User: The target is an HTH marR-type domain-containing protein from Deinococcus: MISSRVMRGMQDELLEWDLSFSQITAMHQLRARAPMTVTQLSELTRLSVPAASHLVERLVKRGLAQRTENPENRREKLVDLTDAGRDIVGRMDSEFVRAYVTAFQGLHLDTVQAATHHLQRVLDELEPIYSCQEHP
The starting design is a 67-residue minibinder: SPEELRAALEEAARPVKYAIIDLGAAPENTDDDPSEEEIREIGYNTYKVLKAQLGFLQALQPVLRAQ

Backbone model:
Amino acid sequence: MISSRVMRGMQDELLEWDLSFSQITAMHQLRARAPMTVTQLSELTRLSVPAASHLVERLVKRGLAQRTENPENRREKLVDLTDAGRDIVGRMDSEFVRAYVTAFQGLHLDTVQAATHHLQRVLDELEPIYSCQEHP
Amino acid sequence: SPEELRAALEEAARPVKYAIIDLGAAPENTDDDPSEEEIREIGYNTYKVLKAQLGFLQALQPVLRAQ
């Protein structure tokens, strides 16, 4: 139920902005961690370096990303979002947040309290399995 | 205030989006069954989504209570 609403919101982002899922993922990573090299972006997006480079070229052509000089390594340029790219990501986030809050704010308090209680129990059981592997 | 509660709820929604993006960034479709490492990665990313959702539900309660 919840995941299908999120997937629908992501589909709307693809259609509204004429962006591929890979481009949207890359833009979110750039907003969070830019500036970065294409190699770093390829790792975060799980793309090959050539595929990430091609994706960056498309974003640059559209005015959504830019390359800048890397003072620590002149062989690899840094990638960052432009103001236009940051604006698009910010609007995507705002649209998601609004839709997500709207989807839940009509629930009864006792329903949410019960869901919170049982989800906490699920997480308590999962924590020993996954907290030791917190980050790959 | 109701505005502060709504703002906290909105901030709790953002980690949910990014956890779902992390889960959905799975590698390309393959013919083979997933490796043990891939299974553990899916499990870890699912755990992150659930943890983010818990935070969202916790933030939602005071909003609903104020209605």
């Amino acid at each position: 139920m919840i995941s299908s609403r999120v997937m629908r919101g992501m589909q709307d982002e693809l259609l509204e902005w004429d962006l591929s899922f890979s481009q949207i993922t890359a833009m979110h990573q750039l907003r969070a961690r830019a500036p970065m090299t294409v190699t770093q972006l390829s790792e975060l997006t799980r793309l090959s370096v050539p595929a990430a480079s091609h994706l960056v070229e498309r974003l640059v052509k559209r005015g959504l990303a830019q390359r800048t000089e890397n003072p620590e390594n002149r062989r690899e340029k840094l990638v960052d979002l432009t103001d236009a790219g940051r604006d698009i990501v910010g609007r995507m986030d705002s649209e998601f947040v609004r839709a997500y809050v709207t989807a839940f704010q009509g629930l009864h308090l006792d329903t949410v309290q019960a869901a919170t209680h049982h989800l906490q129990r699920v997480l308590d059981e999962l924590e020993p399995i996954y907290s030791c592997q917190e980050h790959p | 205030s109701p505005e502060e509660l709504r703002a906290a709820l909105e901030e709790a929604a953002r980690p949910v989006k990014y956890a779902i993006i992390d889960l959905g960034a799975a590698p390309e479709n393959t013919d083979d069954d997933p490796s043990e490492e891939e299974i553990r990665e899916i499990g870890y990313n699912t755990y992150k989504v659930l943890k983010a959702q818990l935070g969202f539900l916790q933030a939602l309660q005071p909003v609903l209570r104020a209605q």
How does it sit?

Expert: Its first helix lies along target T25, H28 and D93 to V101. Its second covers the largely hydrophobic stretch from target Y100 to Y130. All structures and outcomes here are computed predictions, not experimental measurements.

User: The first trial is K17->M + G43->I. Binder K17 hydrogen-bonds to target H28 and pairs with D93; G43 grazes target Y130.

Expert: The pair is predicted to be tolerated. M17 rests on target D93 and F96, and I43 on Y130, perhaps offsetting the lost polar bonds. The parent sequence, the best so far, changes only when a trial improves on it.

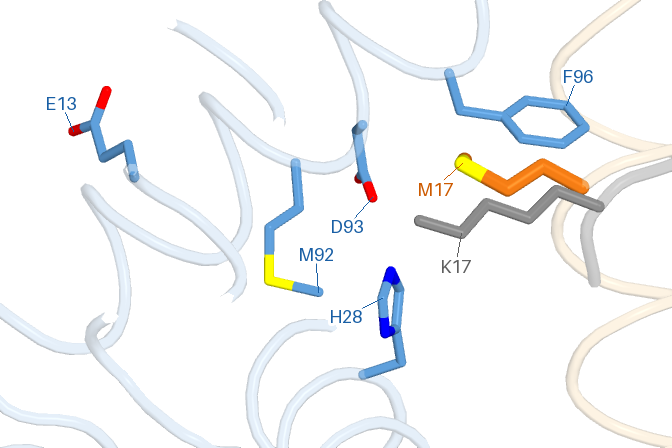
K17->M near target H28, D93 and F96, with the old side chain gray, the new orange and target residues blue. Each close-up shows one of several predicted models, with close polar atoms joined by dashes; the text follows the consensus of the predictions, so the two can differ.

User: What about Y18->V + F56->A? Y18 contacts target H28 and D93, while F56 sits against Y100, V101 and F104.

Expert: This is predicted to be damaging. V18 has no lasting contact and A56 only brushes target Y100. An emptied hydrophobic patch may be responsible, though neither mutation is isolated.

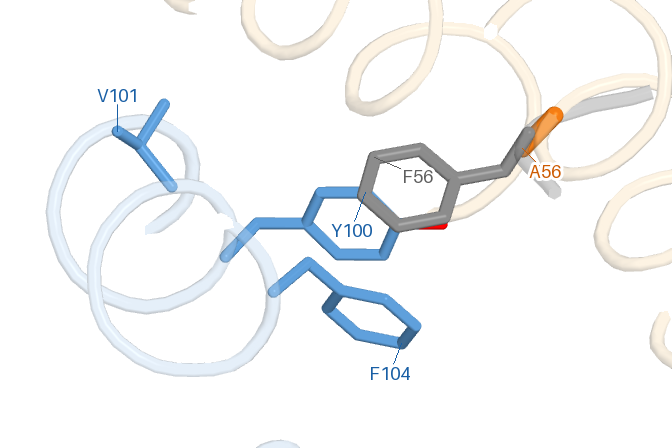
F56->A beside target Y100, V101 and F104.

User: And R14->N + E41->Y? R14 leans on target V97; E41 forms a salt bridge with target R46.

Expert: Both together are predicted to be tolerated. N14 scarcely reaches the target and Y41 lies against R46, so the salt bridge seems dispensable.

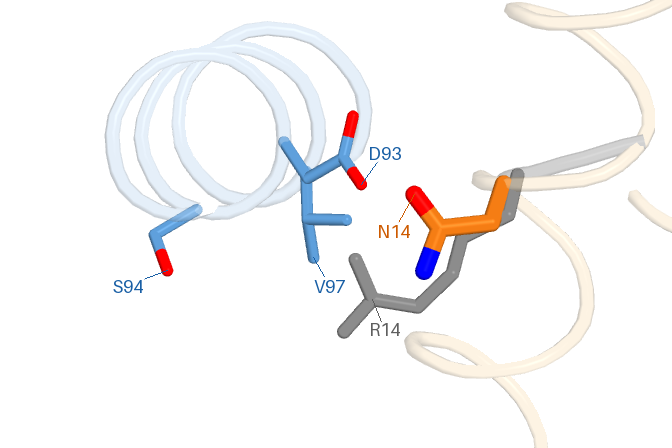
R14->N near target D93 and V97.

User: Take L50->P + R65->K. L50 touches target L119 and L123, and R65 touches L109.

Expert: Here the change is predicted to be damaging. K65 keeps its contact, but P50 and binder Q53 both lose target L119. Proline probably disturbs the helix, since it lacks a backbone hydrogen-bond donor.

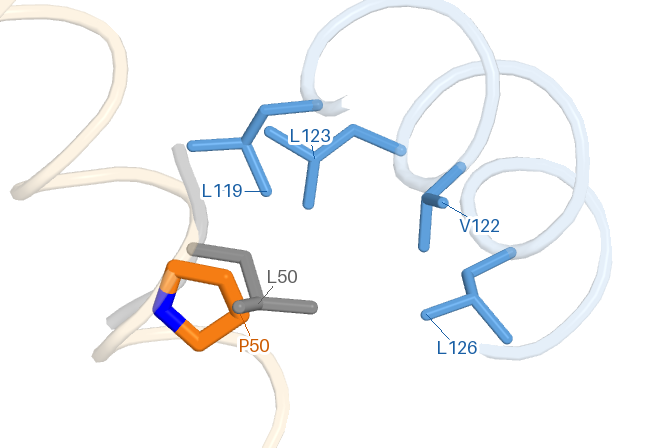
L50->P facing target L119 and L123.

User: How about V16->M + F56->L? Both old residues meet target Y100, and F56 also meets V101 and F104.

Expert: The combination is predicted to be damaging. M16 adds target F96, while L56 loses V101. Both trials replacing F56 fare poorly, suggesting its ring suits this aromatic patch.

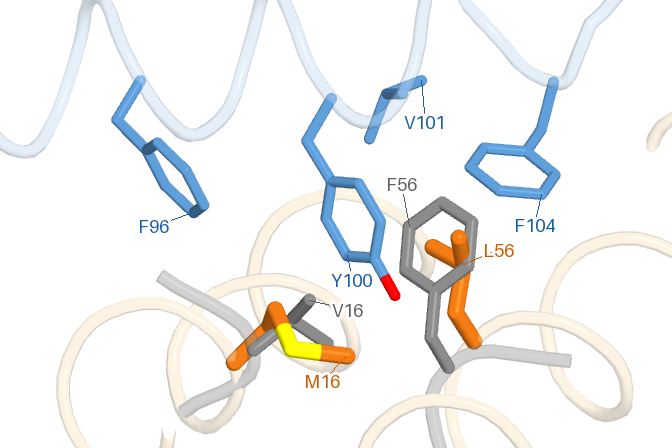
V16->M + F56->L among target F96, Y100, V101 and F104.

User: Next is A13->F + I20->H. A13 nestles against target V97 and Y100; I20 just reaches M10.

Expert: These are predicted to be severely damaging. The binder shifts, F13 retains only target Y100, and H20 finds no stable partner. A ring may not fit where alanine allows the helices to lie close.

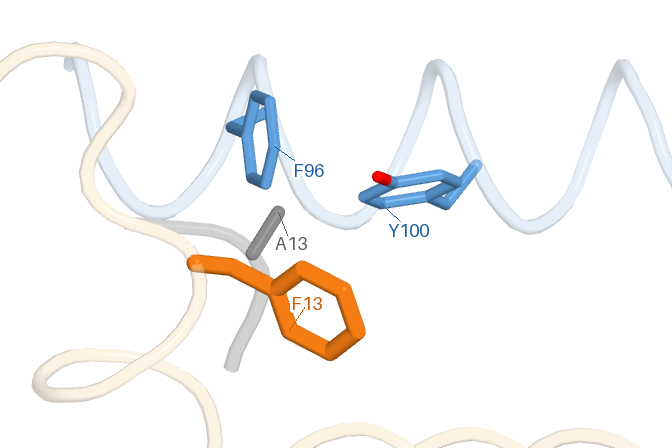
A13->F near target F96 and Y100, with the old binder overlaid on the new pose.

User: What of Y44->Q + Q53->M? Y44 rests on target Y130, and Q53 hydrogen-bonds to Y100.

Expert: That pairing is predicted to be damaging. Q44 still meets target Y130. M53 gains F104 but cannot keep the hydrogen bond, a plausible cost.

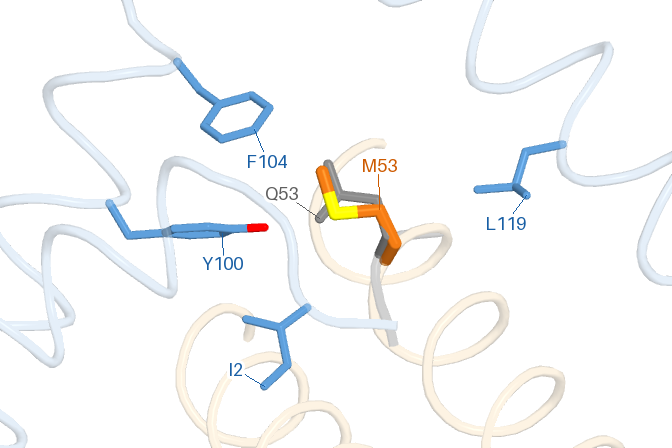
Q53->M beside target Y100, F104 and L119.

User: Consider L50->F + L64->A. L50 meets target L119 and L123; L64 covers Q105, L109 and V112.

Expert: The trial is predicted to be tolerated. F50 adds target V122, and A64 keeps only L109. Binder R65 gains contacts with the target loop at G106 to H108, which may compensate.

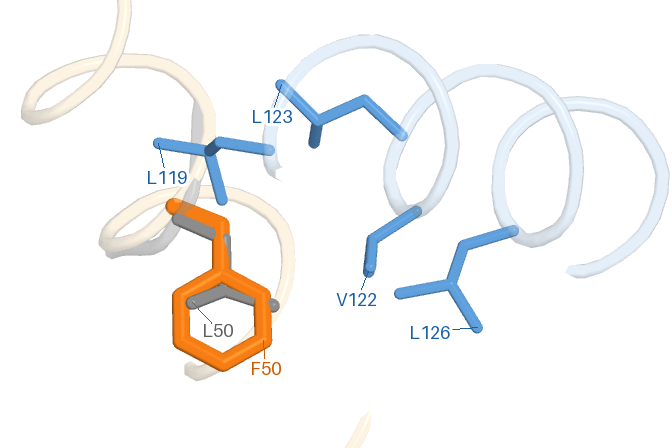
L50->F against target L119, V122 and L123.

User: And K17->R + I21->V? K17 bridges target H28 and D93; I21 touches T25 and H28.

Expert: They are predicted to be neutral. R17 forms salt bridges with target E13 and D93, and V21 keeps both contacts, so the chemistry is largely preserved.

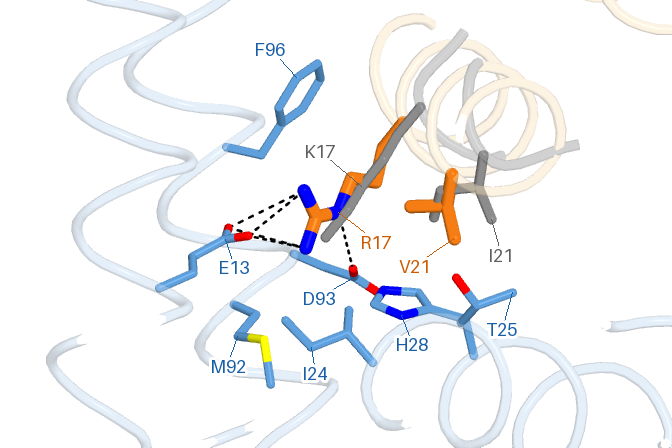
K17->R + I21->V near target E13, T25, H28 and D93.

User: What about R40->K + L54->F? R40 skims target Y130 and Q133; L54 lies on T116, L119, Q120 and L123.

Expert: This too is predicted to be tolerated. Each keeps the same neighbors, although binder L50 and K51 lose target L123. Extra bulk at 54 apparently adds little.

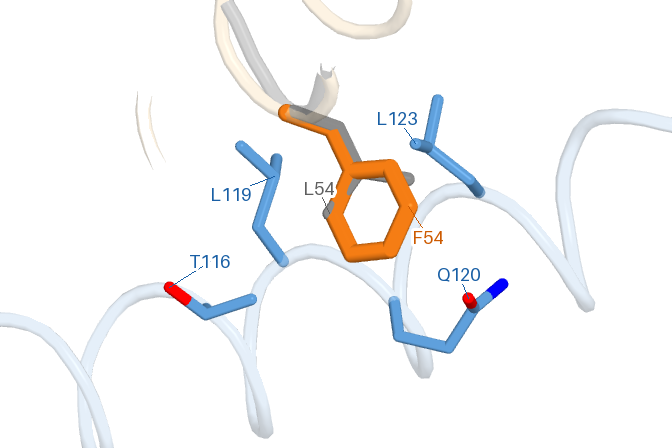
L54->F over target T116, L119, Q120 and L123.

User: Then L9->W + Y47->W? L9 touches target V101, and Y47 spans L123, L126, E127 and Y130.

Expert: Two tryptophans are predicted to be tolerated. W9 adds target F104 and Q105, while W47 trades L123 for S131. Contacts lost by binder L57 and L60 may cancel any gain.

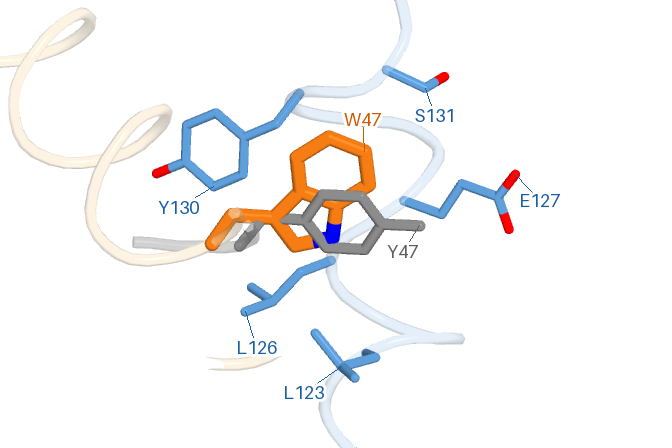
Y47->W beside target L126, E127, Y130 and S131.

User: How does Y44->M + L54->E fare? Y44 meets target Y130; L54 spans T116 to L123.

Expert: It is predicted to be tolerated. M44 stays on target Y130, and E54 loses T116 but hydrogen-bonds to Q120. Position 54 seems open to polar groups.

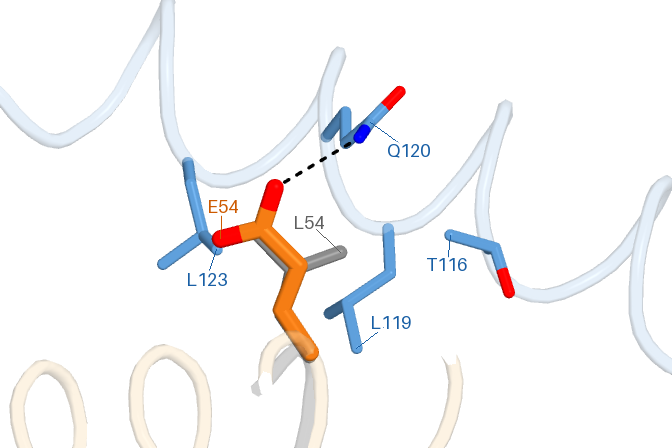
L54->E near target L119, Q120 and L123.

User: And P27->Q + L54->R? P27 touches target R46, and L54 sits on T116, L119, Q120 and L123.

Expert: The pair is predicted to be advantageous and enters the parent sequence. Q27 makes no steady contact. R54 keeps all four neighbors and hydrogen-bonds to target Q120, likely combining a greasy stem with a polar tip. Binder I21 also moves onto target F21 and I24, so losing the proline may contribute.

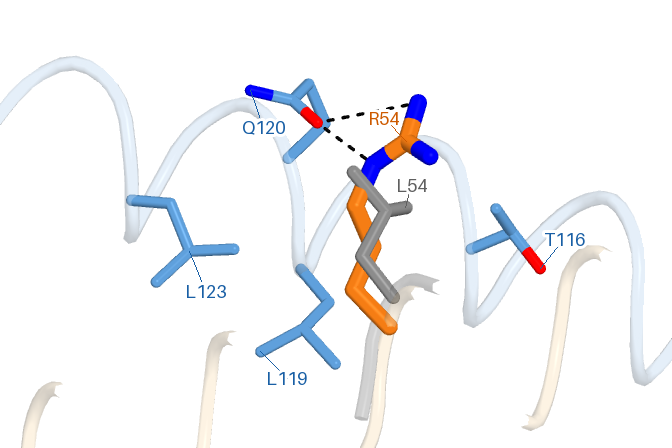
L54->R against target T116, L119, Q120 and L123.

User: What about V16->M + K17->Y? V16 now touches target F96 and Y100; K17 bonds with H28 and D93.

Expert: These are predicted to be tolerated. M16 keeps its partners, and Y17 preserves the hydrogen bond to target H28 without the salt bridge. Methionine's acceptance here further implicates F56->L in the earlier setback.

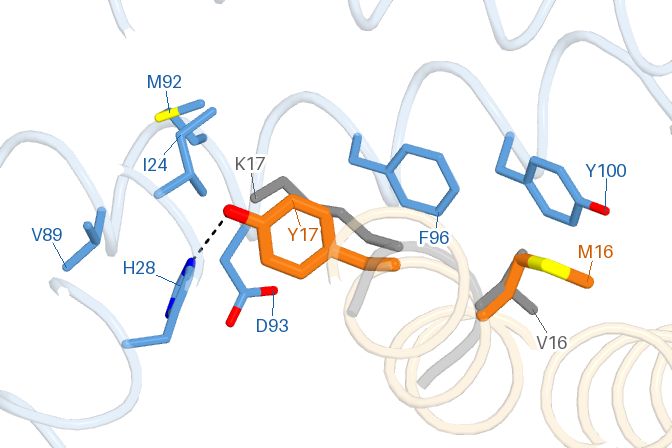
V16->M + K17->Y near target H28, D93, F96 and Y100.

User: Take Y18->I + I21->V. Y18 touches target H28 and hydrogen-bonds to R31 and D93; I21 meets M10, F21, I24 and T25.

Expert: This is predicted to be advantageous, and both mutations join the parent sequence. I18 keeps only target H28, V21 swaps M10 for H28, and binder A25 reaches target S22. Smaller side chains may seat the helix better, though neither earns the credit alone.

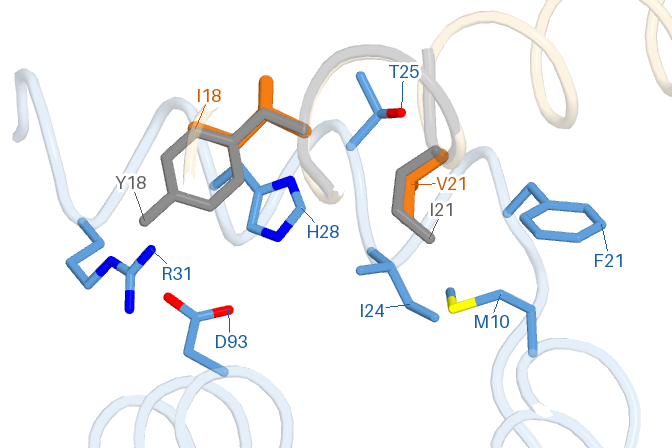
Y18->I + I21->V near target F21, I24, T25 and H28.

User: And A13->Y + E28->W? A13 touches target V97; binder E28 hydrogen-bonds to target S22 and the backbone of F21 and S22.

Expert: The result is predicted to be severely damaging. Y13 meets target F96, V97 and Y100, while binder V16 loses F96 and Y100, and W28 loses its hold. Crowding at 13 and the lost hydrogen bonds could both matter.

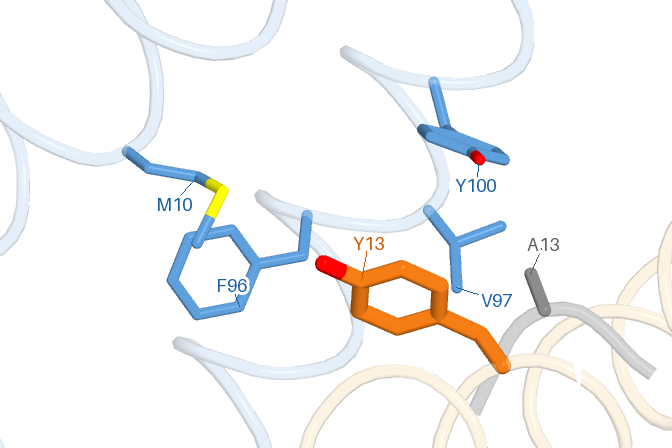
A13->Y among target F96, V97 and Y100.

User: What of N29->R + Y44->F? N29 grazes target S22 and L47; Y44 touches Y130, Q133 and E134.

Expert: The change is predicted to be neutral. F44 retains only target Y130. R29 hydrogen-bonds to the target's T45 backbone but nears positively charged R46, possibly cancelling the benefit.

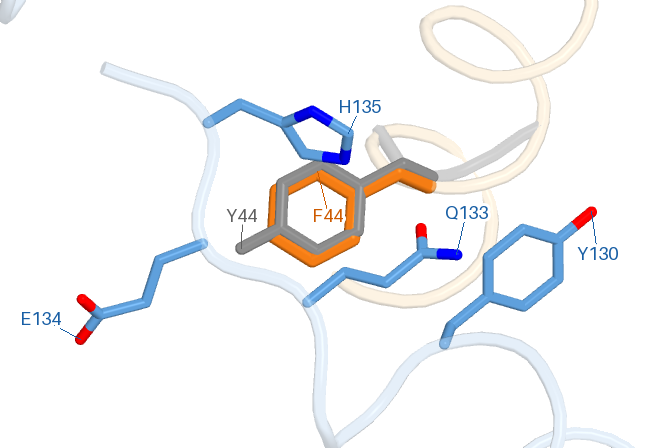
Y44->F near target Y130, Q133 and E134.

User: And L57->M + Q61->V? L57 contacts target F104, V112, A115 and T116; Q61 touches L109 and Q113 and hydrogen-bonds to T116.

Expert: Together they are predicted to be tolerated. M57 loses target F104 and V61 loses the hydrogen bond, but the remaining packing seems sufficient.

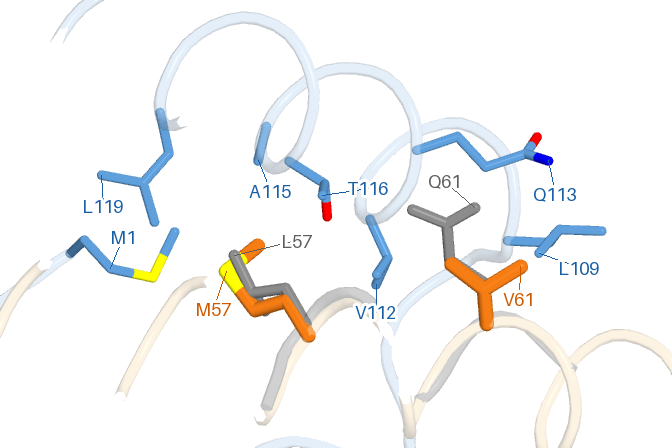
L57->M + Q61->V beside target L109, V112, Q113 and T116.

User: Which design is best overall, and what does this target want?

Expert: The best predicted design carries Y18->I + I21->V + P27->Q + L54->R: SPEELRAALEEAARPVKIAIVDLGAAQENTDDDPSEEEIREIGYNTYKVLKAQRGFLQALQPVLRAQ

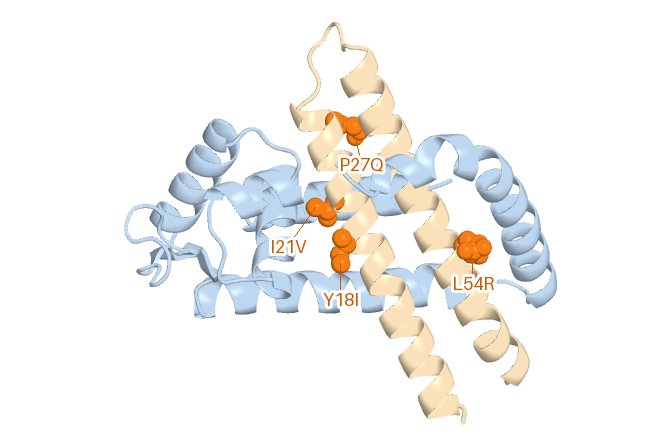
The final complex, with the target pale blue, the binder pale orange and the changed side chains as orange spheres.

The mutations come in pairs, so single-position lessons are inferences. On the binder's first helix, the predictions favor a small residue at 13 against target V97, modest branched side chains at 18 and 21 near H28, and glutamate at 28 bonding to the target's F21 and S22.

On the second, they favor phenylalanine at 56 against target Y100, V101 and F104, glutamine at 53 bonding to Y100, and hydrophobic residues at 50 and 57. Position 54 accepts varied chemistry, with arginine reaching target Q120 in the best design. Binder positions 17 and 44 are also permissive.

The predictions disfavor aromatic rings at 13, proline at 50, shrinking F56, and giving up the hydrogen bonds at 28 or 53.